The target is a Pvc16 N-terminal domain-containing protein from Cytophagales.

Target sequence: MIYSVLNIIGERLNFYLKNRFALGEDKVILSNIVNQDGSLAITESDKVVITLVNIQEETITSRLNSTVNMARPINLNIYVMCSAYFTDKNYPEALKFLSATLSFFQANCVFTHSNTPDLNRNIEKLTFEIVNQDLQNQSHLWGTLGGKYLPSILYKVRMVTVQEGNFEDDYTRVSGFSSII

Starting minibinder sequence: SELTPEDLENVEIYKEAMRRQAGDSPFLNALVDNLEDIVKDPPTEEEFEEFLKQQGMSAADFEALLQSGDEAALVEFLKKEKAFLEKKRAAQ

A model of the two together, with the target as the first chain:
């Protein structure tokens, strides 16, 4: 489930970037930035990189009709970083694609089945908002990259679902998971 | 390198988004303040290594600084790095 969400996000962004800039190749990849040992995980240069940072279950404090239905919405907050890893310190190009990424999610801040036909049928919608960066993650990336700044945007992706049982195998609570980004 | 008007527009768009993401972090806001300089003329690996040597810092000392979460020390590090680069590049 979560991988399919990351993949659909990447596919929609990639389609937009390819059309906007008339690209002949895919521009978006799904990857960690660094491995657990601190080495670089990115194998392709000059790409917009989508990284899973964290997953948190949203606590639902009000339940209007839980005694009538077996299926109940579960909301997950998926923290996804979009970064631009470009060789030779090509920051103007990196920021061109990150600026376009900002424009894309500003215009497409809600994914539904009507605008995203391949969205998993157990997902009602995805919503996107920019959130504060974690200082320690940014400091760690800066150190691992040898003091090079990695341009990035952190999004909170709110996933609204209709069937709880279909998620149990596809997601984990990652609040203790450290994917070095 | 030289920035086109389009490049400068993209820098400003991204700076605004960085500012929103930085919250009240003095370090992240200092990065935003330096963004245009980073884009125009980013530090080379050799310049960064020379700067660390000037500061009497090993790579381990730099990593410890980053892991400390000490916002004031991180901001001071950025200010010193900027000053170092300005001096070095003005002498060329």
């Amino acid at each position: 489930m979560i991988y399919s969400v990351l993949n659909i996000i990447g596919e929609r962004l990639n389609f937009y970037l390819k059309n906007r800039f008339a690209l002949g190749e895919d521009k978006v990849i799904l990857s960690n930035i660094v491995n657990q040992d601190g080495s670089l995980a990115i194998t392709e240069s000059d790409k917009v990189v989508i990284t899973l940072v964290n997953i948190q279950e949203e606590t639902i404090t009000s339940r209007l009709n839980s005694t009538v239905n077996m299926a109940r919405p579960i909301n997950l907050n998926i923290y996804v970083m979009c970064s631009a890893y470009f060789t030779d310190k090509n920051y103007p190009e990196a920021l061109k694609f990150l600026s376009a990424t900002l424009s894309f999610f500003q215009a497409n801040c809600v994914f539904t089945h009507s605008n995203t036909p391949d969205l998993n049928r157990n997902i009602e919608k995805l919503t996107f908002e920019i959130v504060n960066q974690d200082l320690q993650n940014q400091s760690h990336l800066w150190g691992t990259l040898g003091g090079k700044y990695l341009p990035s945007i952190l999004y909170k992706v709110r996933m609204v679902t209709v069937q709880e049982g279909n998620f149990e195998d596809d997601y984990t609570r990652v609040s203790g998971f450290s994917s070095i980004i | 390198s030289e920035l086109t008007p389009e490049d400068l527009e993209n820098v400003e768009i991204y700076k605004e988004a960085m500012r929103r993401q930085a919250g009240d972090s003095p370090f992240l806001n200092a990065l935003v303040d330096n963004l245009e300089d980073i884009v125009k003329d980013p530090p080379t690996e050799e310049e960064f290594e020379e700067f660390l040597k000037q500061q009497g810092m090993s790579a381990a000392d730099f990593e410890a600084l980053l892991q400390s979460g000490d916002e004031a020390a991180l901001v001071e590090f950025l200010k010193k790095e900027k000053a170092f680069l300005e001096k070095k590049r003005a002498a060329q």

All structures and binding effects here are computed estimates, untested by experiment.

Are D7E, F27M and E81P together deleterious to binding?

Result: Yes, severely so in the prediction. In binder helix 2, Met27 keeps the target's Leu135 but loses Trp142, which the phenylalanine ring reached. Binder Glu7 still meets target Pro92, while the proline at 81 may disturb helix 5. Any of these edits could be responsible.

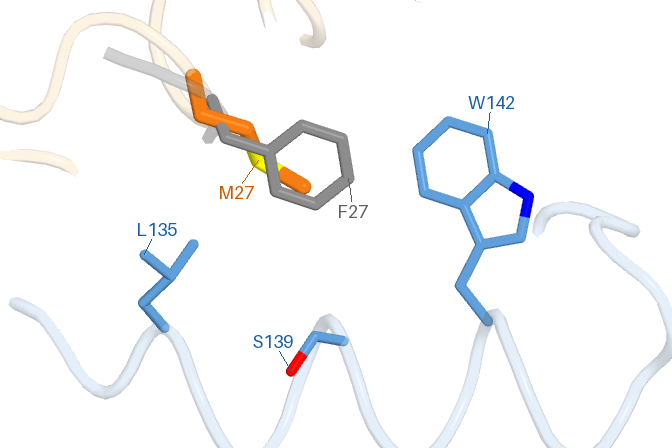
F27M beside target Leu135, Ser139 and Trp142, with the old side chain gray, the new one orange and target residues blue. Here and below, any dashes link polar atoms that lie close in one sampled model; the text follows the consensus of the predictions, so the two can differ.

After V11Y and F62Y, how well does this mutant bind?

Result: Probably far less well than before. Binder Val11, in helix 1, lay against target Leu95, and Phe62, in helix 4, against target Trp142 and Gly147. The mutant cannot be placed reliably, so crowding at 11 or a poorly accommodated hydroxyl at 62 is only a guess.

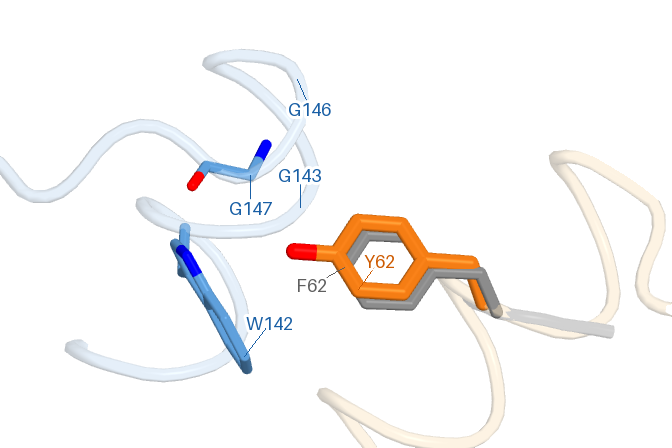
F62Y overlaid near target Trp142, Gly143, Gly146 and Gly147.

Do Y14F and Q21E bring about stronger binding than the working design's?

Result: No, predicted binding weakens sharply. In binder helix 1, Tyr14 hydrogen-bonded to target Tyr149 and the Ser152 backbone, and Gln21 to target Gln133 and the Ser152 and Leu154 backbone. No dependable bound structure emerges, plausibly because phenylalanine lacks the hydroxyl and glutamate lacks the amide's hydrogen-bond donor.

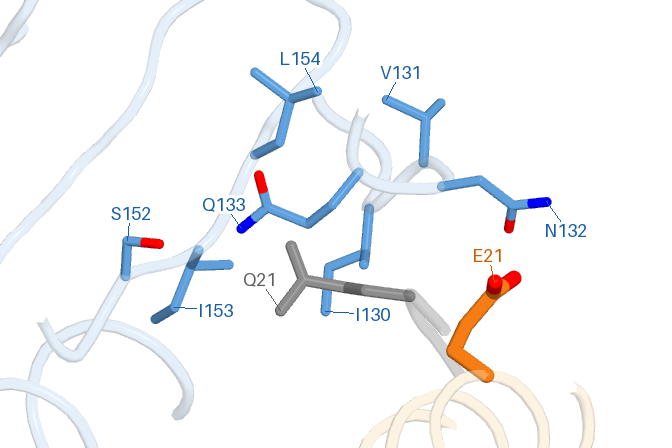
Q21E overlaid near target Gln133, Ser152 and Leu154.

Is the pairing of Q21E and I38M harmful to binding?

Result: Yes, it is predicted to be very harmful, and the binder's placement is uncertain. Binder Ile38, in helix 2, rested on target Tyr91. A second setback with Glu21 suggests that a negative charge suits its site poorly, although neither mutant isolates that edit.

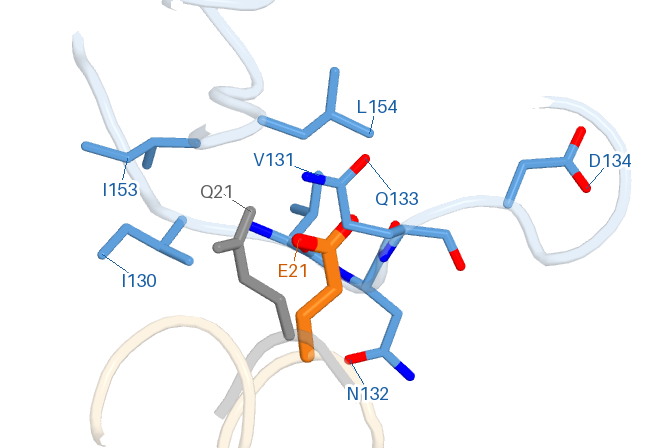
Q21E overlaid near target Ile130, Gln133 and Leu154.

With Y14E and M18N, how well does the binder hold?

Result: Probably much less well. In binder helix 1, Tyr14 nestled among target Leu95, Leu98, Tyr149 and Pro151, and Met18 also touched Tyr149. The binder now docks differently, and neither replacement keeps a stable contact. This largely hydrophobic patch seems to disfavor small polar side chains.

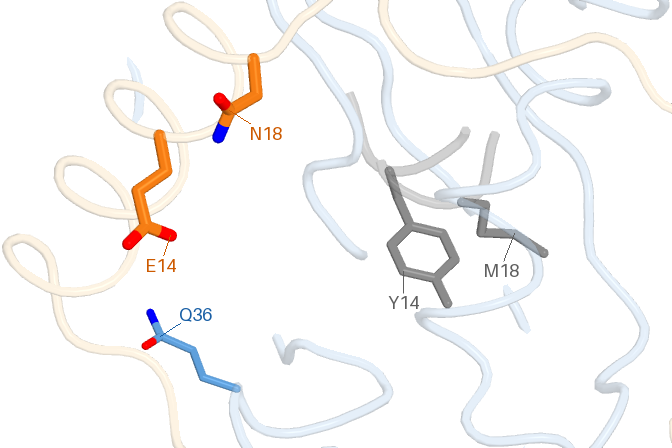
Y14E and M18N in superimposed binders, shown with target Gln36.

Do L28I and L74V strengthen binding?

Result: No, modelled binding is far weaker, with no trustworthy arrangement of the complex. Binder Leu28, in helix 2, contacted target Leu135 and Gln138, while Leu74, in helix 5, only grazed target Leu135 and Ser139. Both replacements branch nearer the backbone, which may spoil the fit.

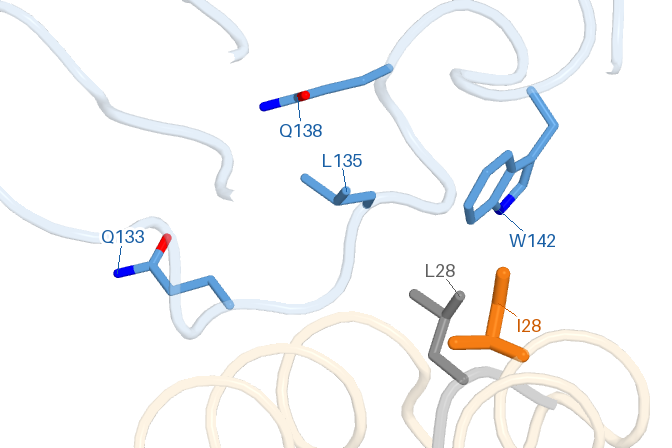
L28I beside target Gln133, Leu135, Gln138 and Trp142.

Are R20L and F62W deleterious to binding?

Result: No, they are predicted to be about neutral, and the working design stays. In binder helix 1, Leu20 only brushes target Ile130, which arginine leaned on. Binder Trp62 keeps target Trp142 and Gly147, so ring size alone is unlikely to explain the earlier Tyr62 mutant.

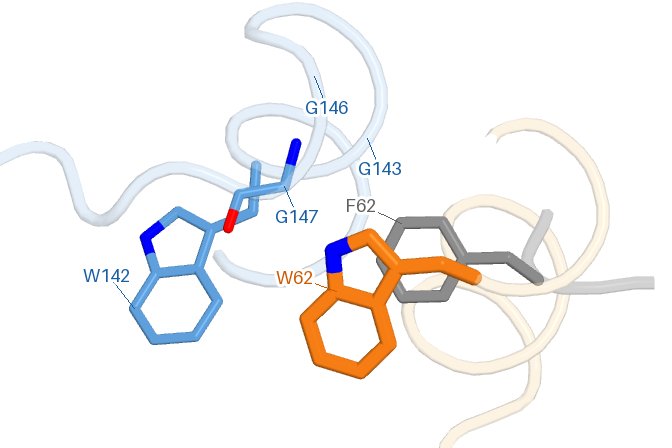
F62W beside target Trp142, Gly143, Gly146 and Gly147.

After D7T and A17R, how well does this mutant bind?

Result: Probably far less well, and its position on the target is unresolved. In binder helix 1, Asp7 touched target Pro92 and Ala17 touched target Leu102. A long, charged arginine may not fit where a methyl group met leucine, though Thr7 could contribute.

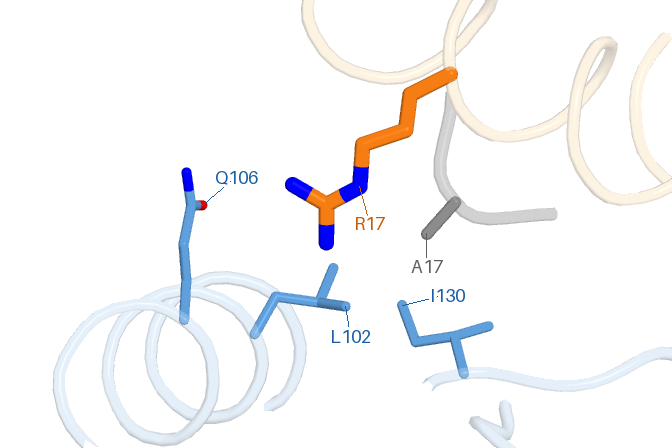
A17R overlaid near target Leu102, Gln106 and Ile130.

Do N10E and T44S give stronger binding than the working design's?

Result: No, computed binding drops steeply. In binder helix 1, Glu10 still hydrogen-bonds to target Ser99 but loses Leu95, and binder Tyr14 stops packing against target Tyr149. Ser44, in a binder loop, gives up a marginal contact with target Lys89. These modest shifts do not fully explain the drop.

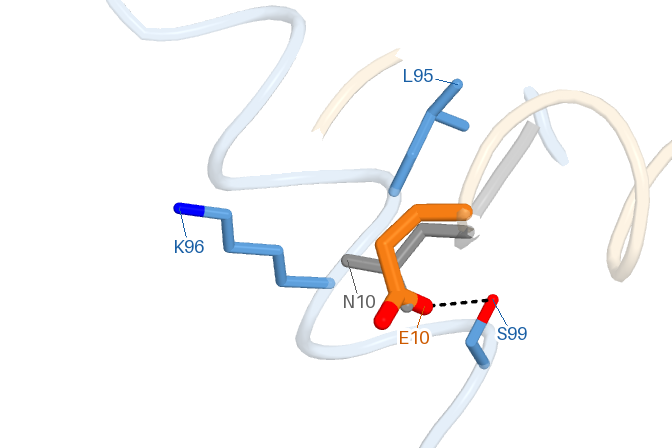
N10E beside target Leu95, Lys96 and Ser99.

Are Y14D, I38L and E81M detrimental to binding?

Result: Yes, strongly so by prediction, and no reliable complex is found. Binder Ile38 had touched target Tyr91, and Glu81 had scarcely reached target Trp142. The likeliest cause is binder Asp14, which puts a short, charged group where tyrosine covered target Leu95 and Leu98.

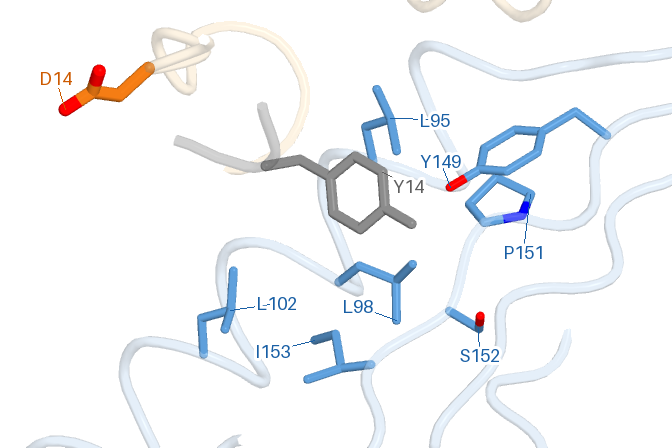
Y14D overlaid near target Leu95, Leu98, Tyr149 and Pro151.

Following L31I and L66M, how well does the binder bind?

Result: Probably better than before, and this mutant becomes the working design. In binder helix 2, Ile31 keeps target Tyr149 and adds Trp142. In helix 4, Met66 trades target Trp142 for Gly143 and gains a backbone hydrogen bond to target Ser139. Better packing along this target helix may outweigh the hydrogen bonds that binder Gln21 loses.

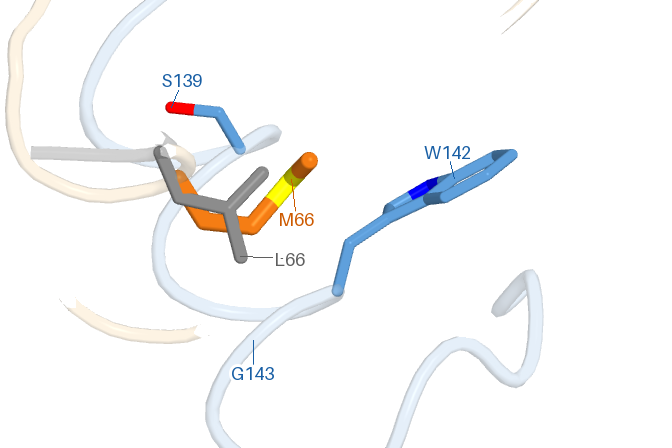
L66M beside target Ser139, Trp142 and Gly143.

Do D7Y and A17Y improve on the working design's binding?

Result: No, binding is expected to weaken greatly. Binder Tyr7 still meets target Pro92. Binder Tyr17 keeps target Leu102, reaches Ile130 and Ile153, and hydrogen-bonds to Gln133 and the Leu154 backbone. However, binder Gln21 loses Ile153 and its backbone pairing with Gln133, suggesting that the new ring intrudes on its site.

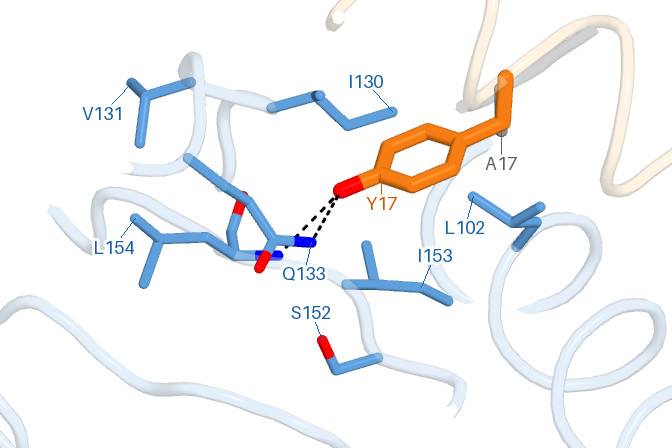
A17Y beside target Leu102, Ile130, Gln133, Ile153 and Leu154.

Are L3E, I31V and V39K deleterious to binding?

Result: Yes, the predicted loss is large, and the docking is uncertain. Leu3, in a binder loop, skimmed target Pro92. In binder helix 2, Ile31 bridged target Trp142 and Tyr149, and Val39 sat on target Tyr91 and Pro92. Shortening that bridge or adding charges beside these rings could each be costly.

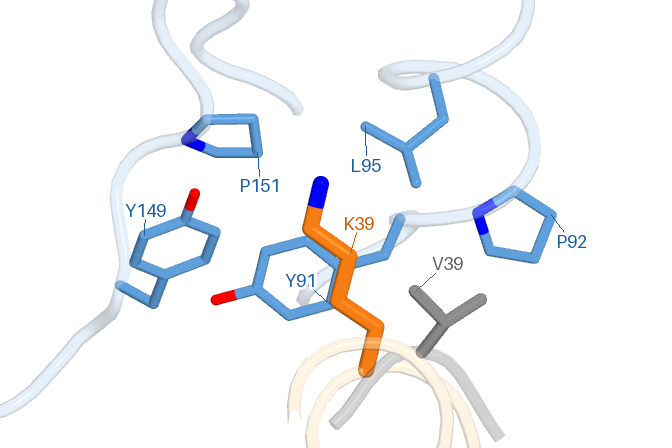
V39K overlaid near target Tyr91, Pro92 and Leu95.

After V11I, V32A and L74M, how well does this mutant bind?

Result: Probably better, and it takes over as the working design. Contacts at the edited binder positions hardly change: Ile11 grazes target Leu95, Ala32 in helix 2 has no lasting partner, and Met74 stays on target Ser139. The benefit may be indirect, since binder Met18 regains target Tyr149 and binder Gln21 recovers hydrogen bonds to target Gln133 and the Ser152 backbone.

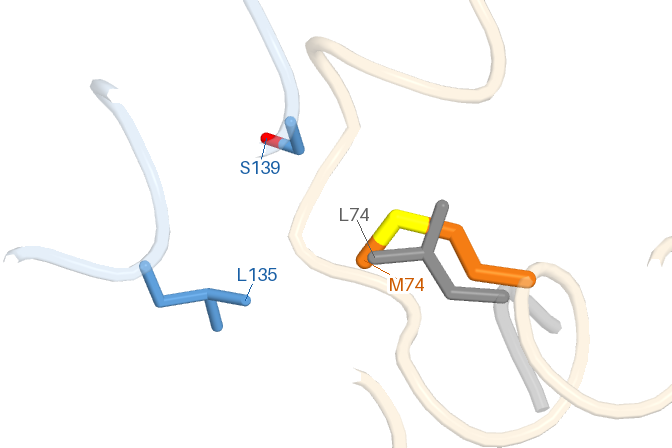
L74M beside target Leu135 and Ser139.

Do Q21V, L28G and I31V bring about stronger binding?

Result: No, predicted binding is much weaker. Binder Val21 still touches target Ile130 but makes none of glutamine's hydrogen bonds. Binder Gly28 loses target Gln138 and hardly reaches Leu135, while binder Val31 keeps target Tyr149 but loses Trp142. The smaller side chains probably leave both polar and hydrophobic sites unfilled.

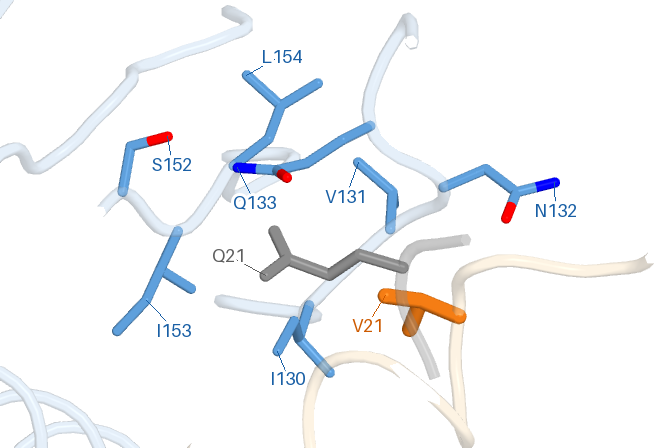
Q21V beside target Ile130, Gln133, Ser152 and Leu154.

The best design overall carries V11I, L31I, V32A, L66M and L74M. It has a confidently modelled interface and is predicted to bind far better than the starting design.

Final sequence: SELTPEDLENIEIYKEAMRRQAGDSPFLNAIADNLEDIVKDPPTEEEFEEFLKQQGMSAADFEALMQSGDEAAMVEFLKKEKAFLEKKRAAQ

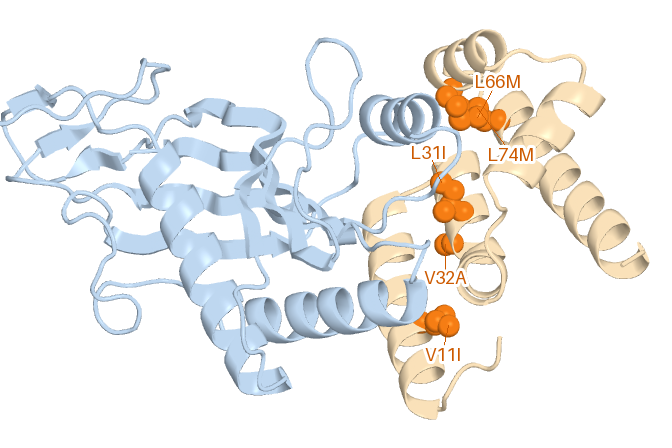
The final complex, with the target pale blue, the binder pale orange and side chains that differ from the start as orange spheres.

The predictions favor two anchors in binder helix 1: Tyr14, with its ring among target Leu95, Leu98, Tyr149 and Pro151 and its hydroxyl available for hydrogen bonding, and Gln21, whose neutral amide suits the target site formed by Gln133, Ser152 and Leu154. Nearby, they favor binder Asn10 at target Ser99, a small Ala17 at target Leu102, and an aliphatic side chain at binder position 11.

Elsewhere the models prefer hydrophobic coverage. Binder Phe27, Leu28 and Ile31 cover target Leu135, Trp142 and Tyr149, while binder Ile38 and Val39 rest on target Tyr91. Binder position 62 takes phenylalanine or tryptophan against target Trp142 and Gly147, and the binder's flexible Met66 and Met74 lie along target Ser139.

The predictions argue against replacing either anchor, enlarging binder position 17, shrinking 28 or 31, or putting charges on the hydrophobic patches. Because every mutant combines edits, each preference for a single position remains an inference.